The binder covers a compact patch on its target made of helices and the loops beside them. Most of the patch is small and nonpolar, rich in alanine and proline, with one arginine and one glutamine supplying charge and polarity. The target is a nuclear transport factor 2 family protein from Alphaproteobacteria, and the binder is a 79-residue minibinder. The structures here are computed models, and every effect on binding is a prediction drawn from them, not a measurement.

Target sequence: MSESKDAVLRFYEAAASGDPDALAATVHEDFRAEAPPMLPWGGVTEGRDAVIARILPQLAANLNLETLKIASIYGEGEKVFVTLTAETLRGEPVMLGEDWTLRDGKPAAVRVYWFDPRPITDALAD

Starting binder sequence: SLSPAERAELEAQIAELVEGVPEKVRRRLAEKIAAAGLKEKSDIVDHAIFTLRRLAKQAGVDPDVLERAVAKLRRLHRQ

Predicted structure:
């Protein structure tokens, strides 16, 4: 398993813990995240601290992070692609892909794709 | 997104709404909110609630005190 895959796996381990300090330690200070625009945390967020402060609360409010499972992980050089499954807090299955870019062996950016965002977006439409 | 003045006003509102929480927790919460630099009201309020829950748990804050503060913060979403 490559160094880049290991670095991304450490991110997911920290994310599953729900500890923002552990999560911050896994990525570059200028970390950038892009999520599907229809989600509450959608769009581009620049900066590690902003990403964690904006996105982690939304993940915790919408997903059961204990159910997060890596289905596949692929990597070449400083690119890693991960497919994941999880459940919403209501037990609804979700699937997503995360396209990671590393710099100097540490995550610098991620772009997130959702197979079907409706488990989240239908709940928001109330 | 919020102007710098609107953000400062929101931060002051959050500080007032959590006055029932121990001072050390309130100070650390204010520091975390300031450092995050978020610009949208909903993002700031969500982050404040999440962070307050973690800090309060670590400090052993009375759950009733915590939940009253959380309830007040949630009402900011509706304003």
């Amino acid at each position: 398993m490559s160094e880049s895959k290991d670095a991304v796996l450490r991110f997911y381990e920290a994310a599953a813990s729900g500890d923002p300090d552990a999560l911050a330690a896994t990525v570059h200070e200028d970390f950038r995240a892009e999520a599907p625009p229809m989600l509450p945390w959608g769009g581009v967020t620049e900066g590690r601290d902003a990403v964690i402060a904006r996105i982690l609360p939304q993940l915790a409010a919408n997903l059961n992070l204990e159910t997060l499972k890596i289905a596949s992980i692929y990597g070449e050089g400083e690119k890693v692609f991960v497919t994941l499954t999880a459940e919403t807090l209501r037990g609804e299955p979700v699937m997503l892909g995360e396209d990671w870019t590393l710099r100097d062996g540490k995550p610098a950016a991620v772009r997130v794709y959702w197979f079907d965002p409706r488990p989240i977006t239908d709940a928001l439409a109330d | 997104s919020l102007s710098p003045a609107e953000r400062a006003e929101l931060e002051a509102q959050i500080a007032e709404l959590v006055e029932g929480v121990p001072e050390k927790v309130r100070r650390r919460l204010a520091e975390k909110i300031a450092a995050a630099g978020l610009k949208e009201k909903s993002d700031i309020v969500d982050h404040a609630i999440f962070t307050l829950r973690r800090l309060a748990k670590q400090a052993g804050v009375d759950p009733d005190v915590l939940e009253r503060a959380v309830a007040k913060l949630r009402r900011l979403h509706r304003q």

On the target, the patch centers on A53, R54, L56, P57, Q58 and A60, with G18, D19 and P20 at one edge. The binder meets it mainly with its third helix and the loop just before. Each variant below is built on the running best, which at first is the starting design.

## V45I + H77K

V45 sits in the binder's third helix and H77 in its fourth. Neither has a steady contact with the target. V45I adds a little nonpolar bulk, while H77K swaps an aromatic ring for a flexible, positively charged chain.

The variant is predicted to bind about as well as the starting design, which remains the running best. Neither new side chain gains a steady target contact, which probably explains why so little changes.

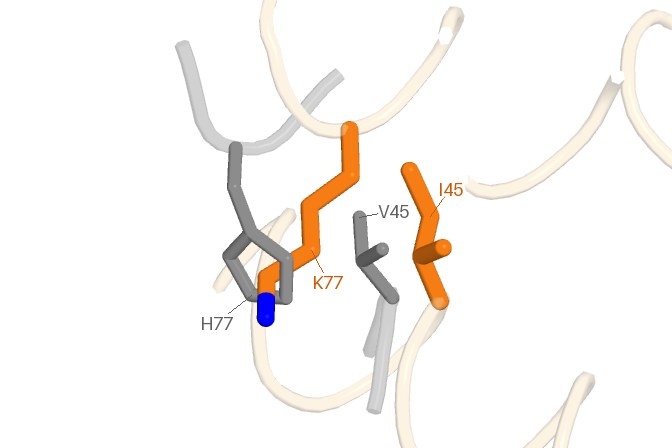
V45I and H77K on the binder, old side chains in gray and new ones in orange, with no target residue (blue) close enough to be drawn. Dashes in these pictures mark polar contacts in a single prediction; the text follows the consensus of the predictions, so the two can differ.

## V45I + H47F

V45I returns, now with H47F. H47, in the third helix, packs against target A53. Phenylalanine keeps an aromatic ring there but gives up histidine's polar nitrogens.

This pair is predicted to bind worse, so the starting design stays in place. The model doesn't place either new side chain reliably, so the contacts can't explain the drop or divide it between the two mutations.

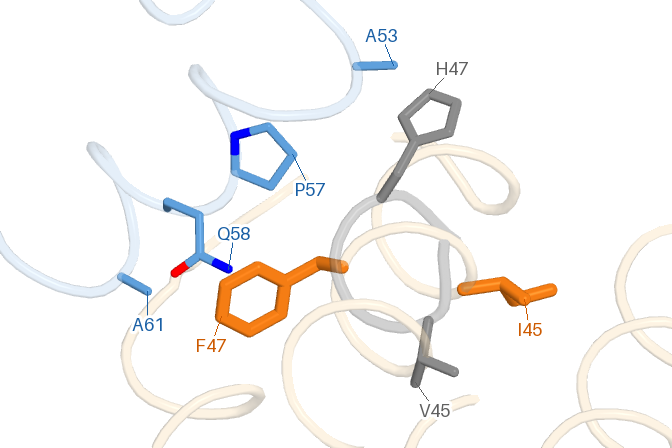
H47F and V45I on the binder, near target residues A53, P57, Q58 and A61.

## A34E + D46P

A34, in the second helix, has no steady target contact. D46, in the third, hydrogen-bonds to target Q58. A34E adds a negative charge, and D46P trades a charged side chain for a rigid, nonpolar one.

The variant is predicted to stabilize the complex by a large margin and becomes the running best. P46 now packs against Q58, the backbone of S42 hydrogen-bonds to Q58, and H47 reaches target P57 as well. There are losses too: binder K32 no longer pairs with target D21, and L38 no longer touches target A50. A nonpolar residue at 46 may suit the neighboring P57 better than a charged one, but the two mutations arrive together and their shares are unknown.

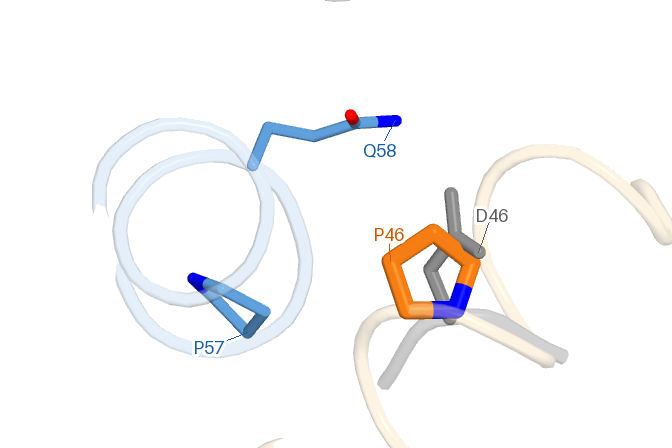
D46P on the binder's third helix, beside target residues P57 and Q58.

## D43S

D43 lies in the binder's third helix, where it packs against target R54 and forms a salt bridge with it. Serine is smaller and polar, but uncharged.

The predicted effect is a severe loss of binding, and the running best is unchanged. S43 has no dependable position in the model. The likely reason is charge: serine can't form a salt bridge with the arginine.

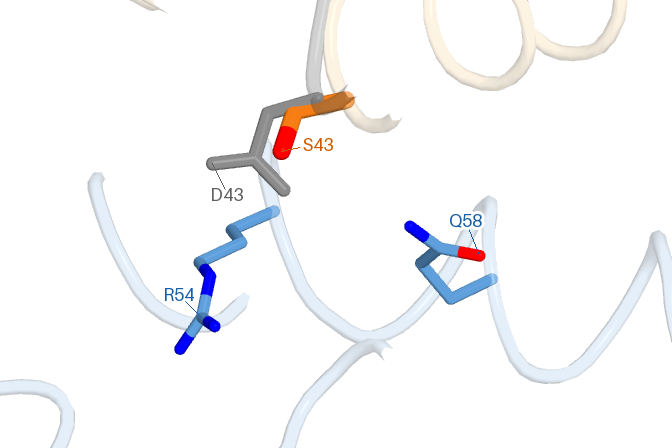
D43S on the binder, facing target residues R54 and Q58.

## S42G + F50W

S42 offers its backbone to target Q58 in a hydrogen bond. F50, two turns further along the helix, packs on target L56, P57 and A60. S42G removes a side chain, and F50W enlarges an aromatic one.

The pair is predicted to bind worse and is not carried forward. G42 keeps the backbone hydrogen bond, while W50 touches P20, L56 and P57 but loses A60. Tryptophan may be too large for this spot, though the glycine could also contribute.

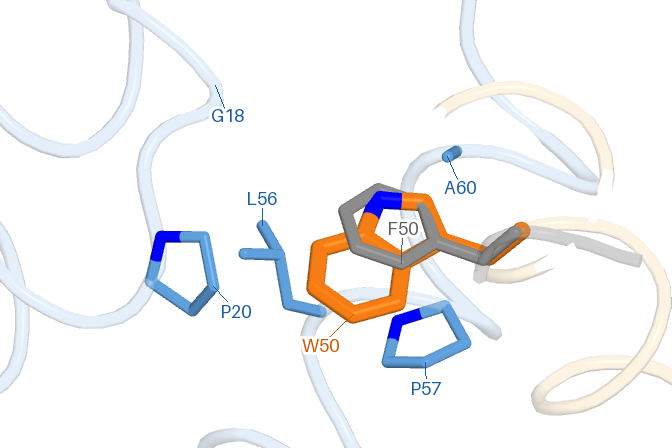
F50W on the binder, among target residues G18, P20, L56, P57 and A60.

## V45I

Here V45I is tried alone. V45 still has no steady contact with the target.

Predicted binding is essentially unchanged, and the running best keeps its valine. I45 makes no steady target contact either, so one extra carbon here probably has little to act on.

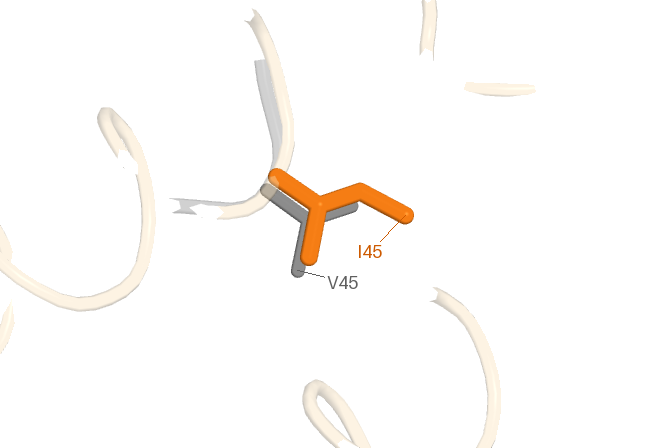
V45I on the binder, with no target residue close enough to be drawn.

## F50V

F50 is changed again, this time alone and to something smaller. The phenylalanine packs on target L56, P57 and A60; valine is also nonpolar, but shorter and without a ring.

This mutation is predicted to destabilize the complex strongly, so F50 stays. The model gives no trustworthy placement for V50. Valine is probably too small to cover the surface that the ring covers.

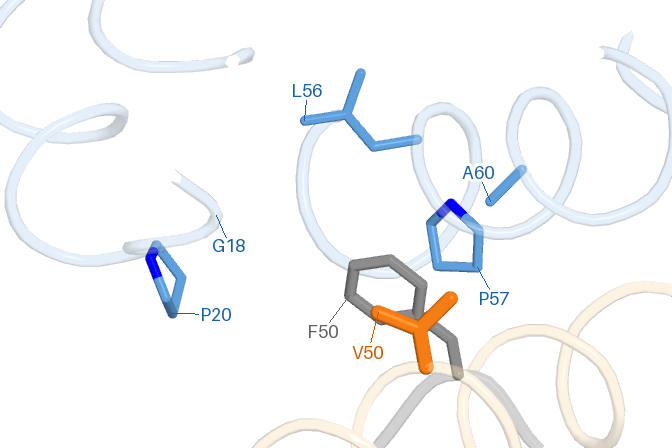
F50V on the binder, near target residues G18, P20, L56, P57 and A60.

## H47F + H77K

Two earlier mutations return in a new pairing, on a running best that now carries E34 and P46. H47 packs on target A53 and P57; H77 has no steady target contact.

This variant is predicted to bind better and becomes the running best. F47 packs on the same two residues as the histidine did, and K77 still has no steady contact. Elsewhere, D43 gains a hydrogen bond to target Q58, and P46 now packs on P57. A fully nonpolar ring may suit the alanine and proline better than histidine does, although H77K could share the credit.

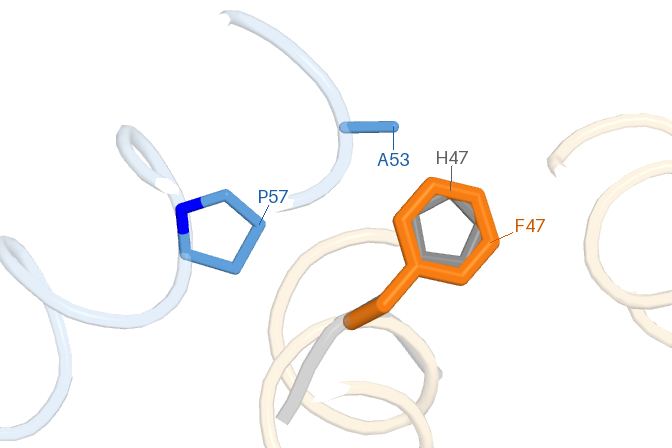
H47F on the binder, against target residues A53 and P57.

## L38F

L38 sits in the loop before the third helix and packs on target A53 and R54. Phenylalanine is also nonpolar, but bulkier and aromatic.

Predicted binding falls sharply, and the running best keeps L38. F38 touches the same two target residues, but F47 loses its contact with P57. The larger ring may crowd a place that leucine fits.

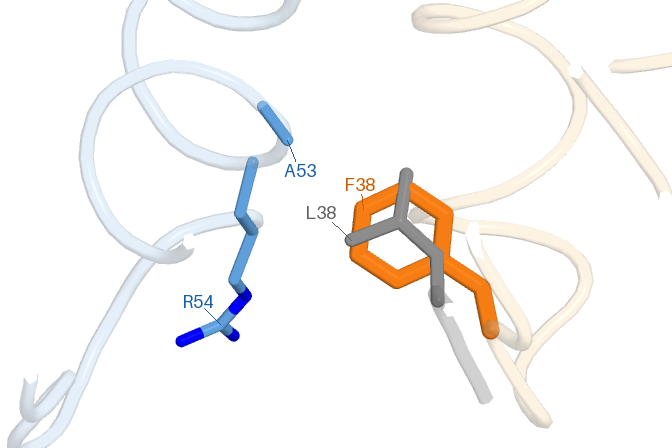
L38F in the binder's loop, beside target residues A53 and R54.

## P46A

P46 packs on target P57 and Q58. Alanine is smaller, still nonpolar, and much more at home in a helix than proline.

This single mutation is predicted to improve binding, and it joins the running best. A46 keeps both contacts, while the side chains of S42 and K77 each gain a hydrogen bond to Q58. Relieving the helix of proline may help its neighbors settle.

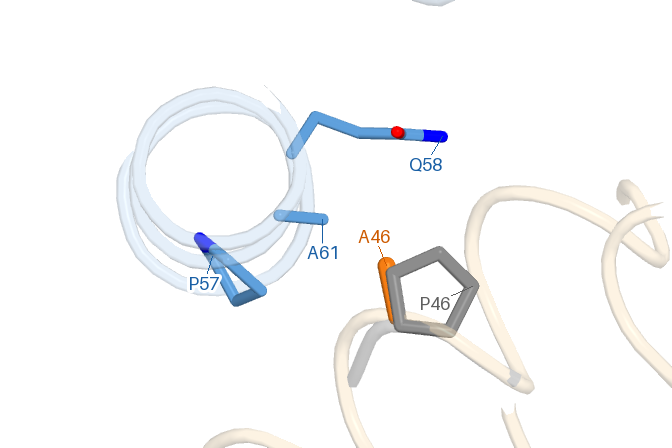
P46A on the binder, near target residues P57, Q58 and A61.

## F50Q

F50 still packs on target L56, P57 and A60. Glutamine has reasonable length, but it is polar and has no ring.

The complex is predicted to be far less stable, and the mutation is dropped. Q50 holds on to P57 alone, though K77 picks up a contact with target A61. A polar side chain is probably a poor match for these nonpolar neighbors.

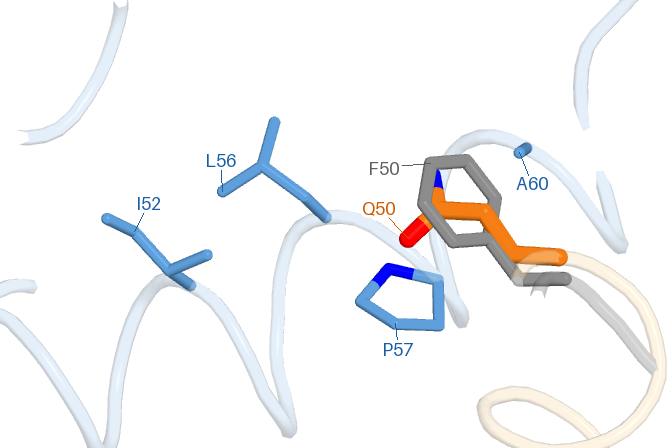
F50Q on the binder, among target residues I52, L56, P57 and A60.

## K77V

K77, in the fourth helix, now hydrogen-bonds to target Q58. Valine is nonpolar and can't do so through its side chain.

The prediction barely moves, and the running best keeps its lysine. V77 has no steady target contact, which suggests that the lost hydrogen bond was contributing little.

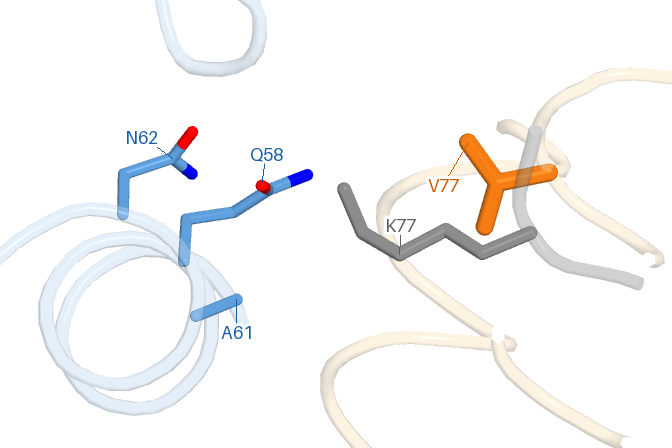
K77V on the binder's fourth helix, near target residues Q58, A61 and N62.

## S42R + D43L

S42 hydrogen-bonds to target Q58 through both backbone and side chain. D43 packs on target R54, forms a salt bridge with it, and hydrogen-bonds to Q58. S42R brings in a long positive chain, and D43L replaces a negative charge with a nonpolar group.

The pair is predicted to bind far worse, so neither mutation is kept. Neither new side chain is placed with confidence. Losing the negative charge opposite R54 is a likely cause, but the arginine at 42 may add to the damage.

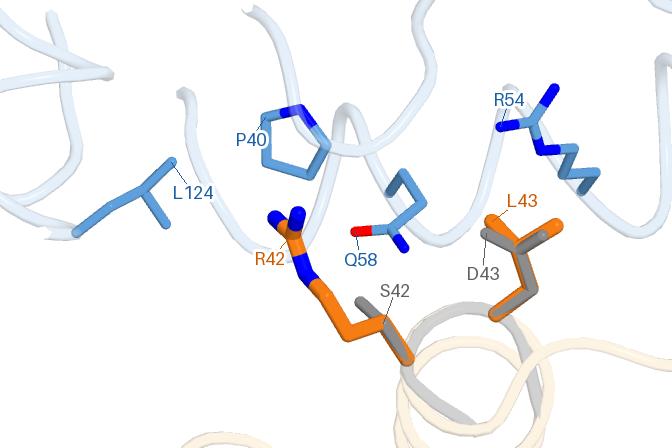
D43L and S42R, the variant laid onto the earlier design's pose, with target residues P40, R54, Q58 and L124.

## L38E + F47Y

L38 packs on target A53 and R54, and F47 on A53 and P57. L38E introduces a negative charge, while F47Y adds a hydroxyl group to the ring.

A large loss of binding is predicted, and the running best stands. The model leaves both new residues uncertain. Both mutations add polarity beside A53, which may be unfavorable, but the pair doesn't show which matters more.

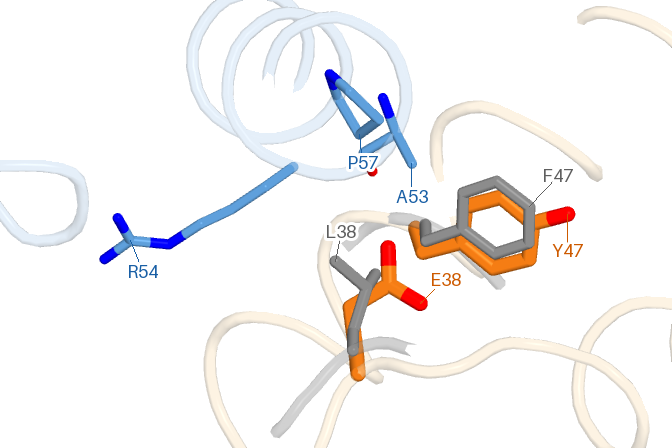
L38E and F47Y on the binder, near target residues A53, R54 and P57.

## D43A

D43 is tested alone again, with its salt bridge to target R54 and its hydrogen bond to Q58 both in place. Alanine can replace neither.

The variant is predicted to bind much worse, and D43 stays. No reliable pose emerges for A43. As with serine, the missing negative charge is the probable reason.

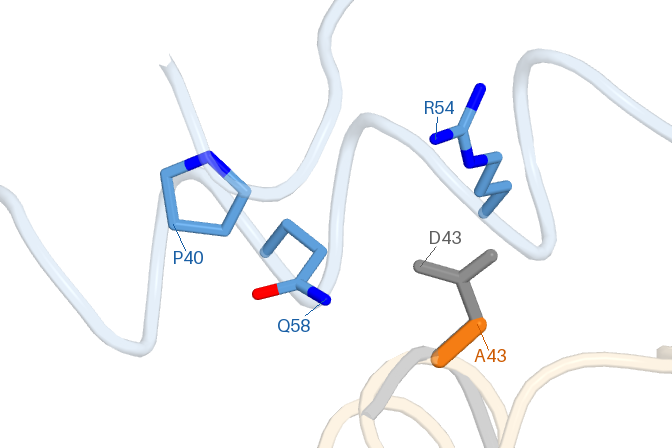
D43A, the variant laid onto the earlier design's pose, with target residues P40, R54 and Q58.

## D43T + R54K

D43 keeps the contacts just described. Binder R54, further along the same helix, hydrogen-bonds to the backbone of target G18 and packs on target P20. D43T removes a charge; R54K preserves one on a differently shaped side chain.

Together they are predicted to destabilize the complex severely, and neither is adopted. Both new residues lack a dependable pose. Loss of the charge at 43 could account for this, which leaves the effect of R54K unknown.

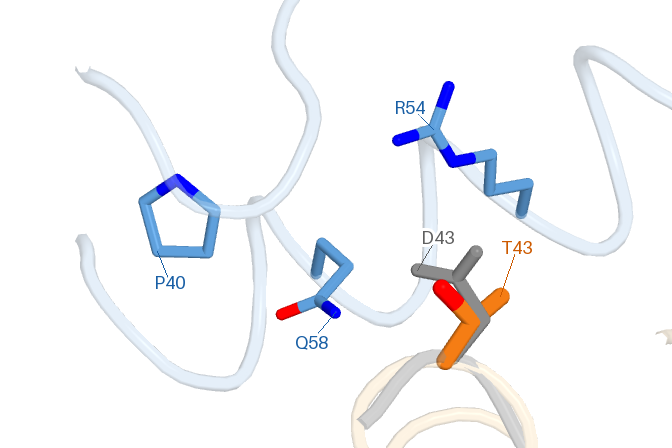
D43T, the variant laid onto the earlier design's pose, with target residues P40, R54 and Q58.

## L38W + F47M

L38 and F47 change together once more, from the same contacts with target A53, R54 and P57. L38W is much larger; F47M stays nonpolar but loses the ring.

Predicted binding is far worse, and the running best is retained. The model can't position either residue with confidence. Tryptophan may be too bulky for the loop, but the part played by methionine can't be separated.

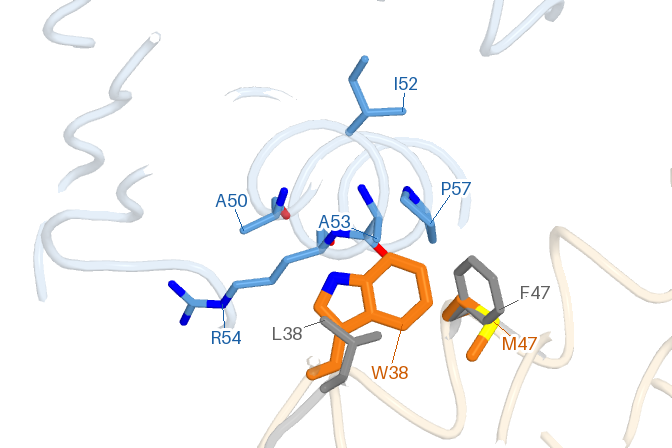
L38W and F47M, the variant laid onto the earlier design's pose, with target residues A50, I52, A53, R54 and P57.

## The overall best

The overall best is the variant that introduced P46A. It differs from the starting design by A34E, D46A, H47F and H77K, and is predicted to bind far better.

Final binder sequence: SLSPAERAELEAQIAELVEGVPEKVRRRLAEKIEAAGLKEKSDIVAFAIFTLRRLAKQAGVDPDVLERAVAKLRRLKRQ

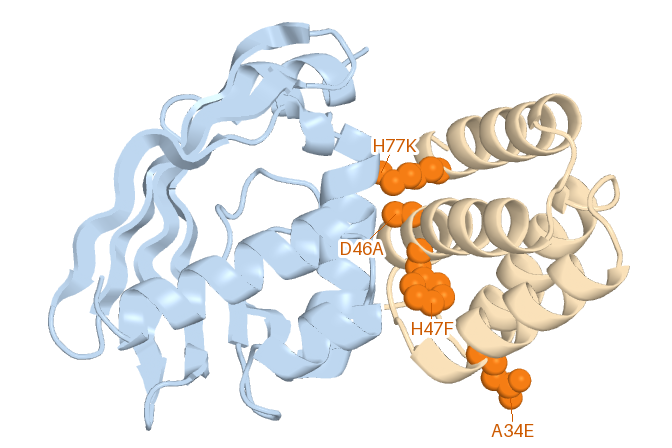
The whole final complex, target in pale blue and binder in pale orange, with the side chains that differ from the start as orange spheres.

## What this target wants from a binder

The predictions favor a negative charge facing target R54. D43 supplies it, and serine or alanine alone costs a great deal; leucine and threonine also fail, though each came with a second mutation.

They also favor a phenylalanine at 50, over target L56, P57 and A60. Valine and glutamine are each much worse alone, and tryptophan is worse alongside S42G. Smaller or polar side chains are best avoided here, and larger ones look doubtful.

At 38, leucine is the predicted choice against target A53 and R54. Phenylalanine alone is far worse, while glutamate and tryptophan were tried only with changes at 47. At 47, phenylalanine appears in the best design, but its benefit is less certain: it did worse in the starting design beside V45I, and better later beside H77K.

Near target P57 and Q58, a small nonpolar residue at 46 looks favorable. Alanine improves on proline by itself; proline's own gain over aspartate came together with A34E. S42 can then hydrogen-bond to Q58, though its side chain was never tested alone.

Other positions offer less guidance. Changes at 45 and 77 make little predicted difference where they can be judged, even when a hydrogen bond from K77 is lost. Binder R54 makes sensible contacts with G18 and P20, but whether lysine could replace it remains open.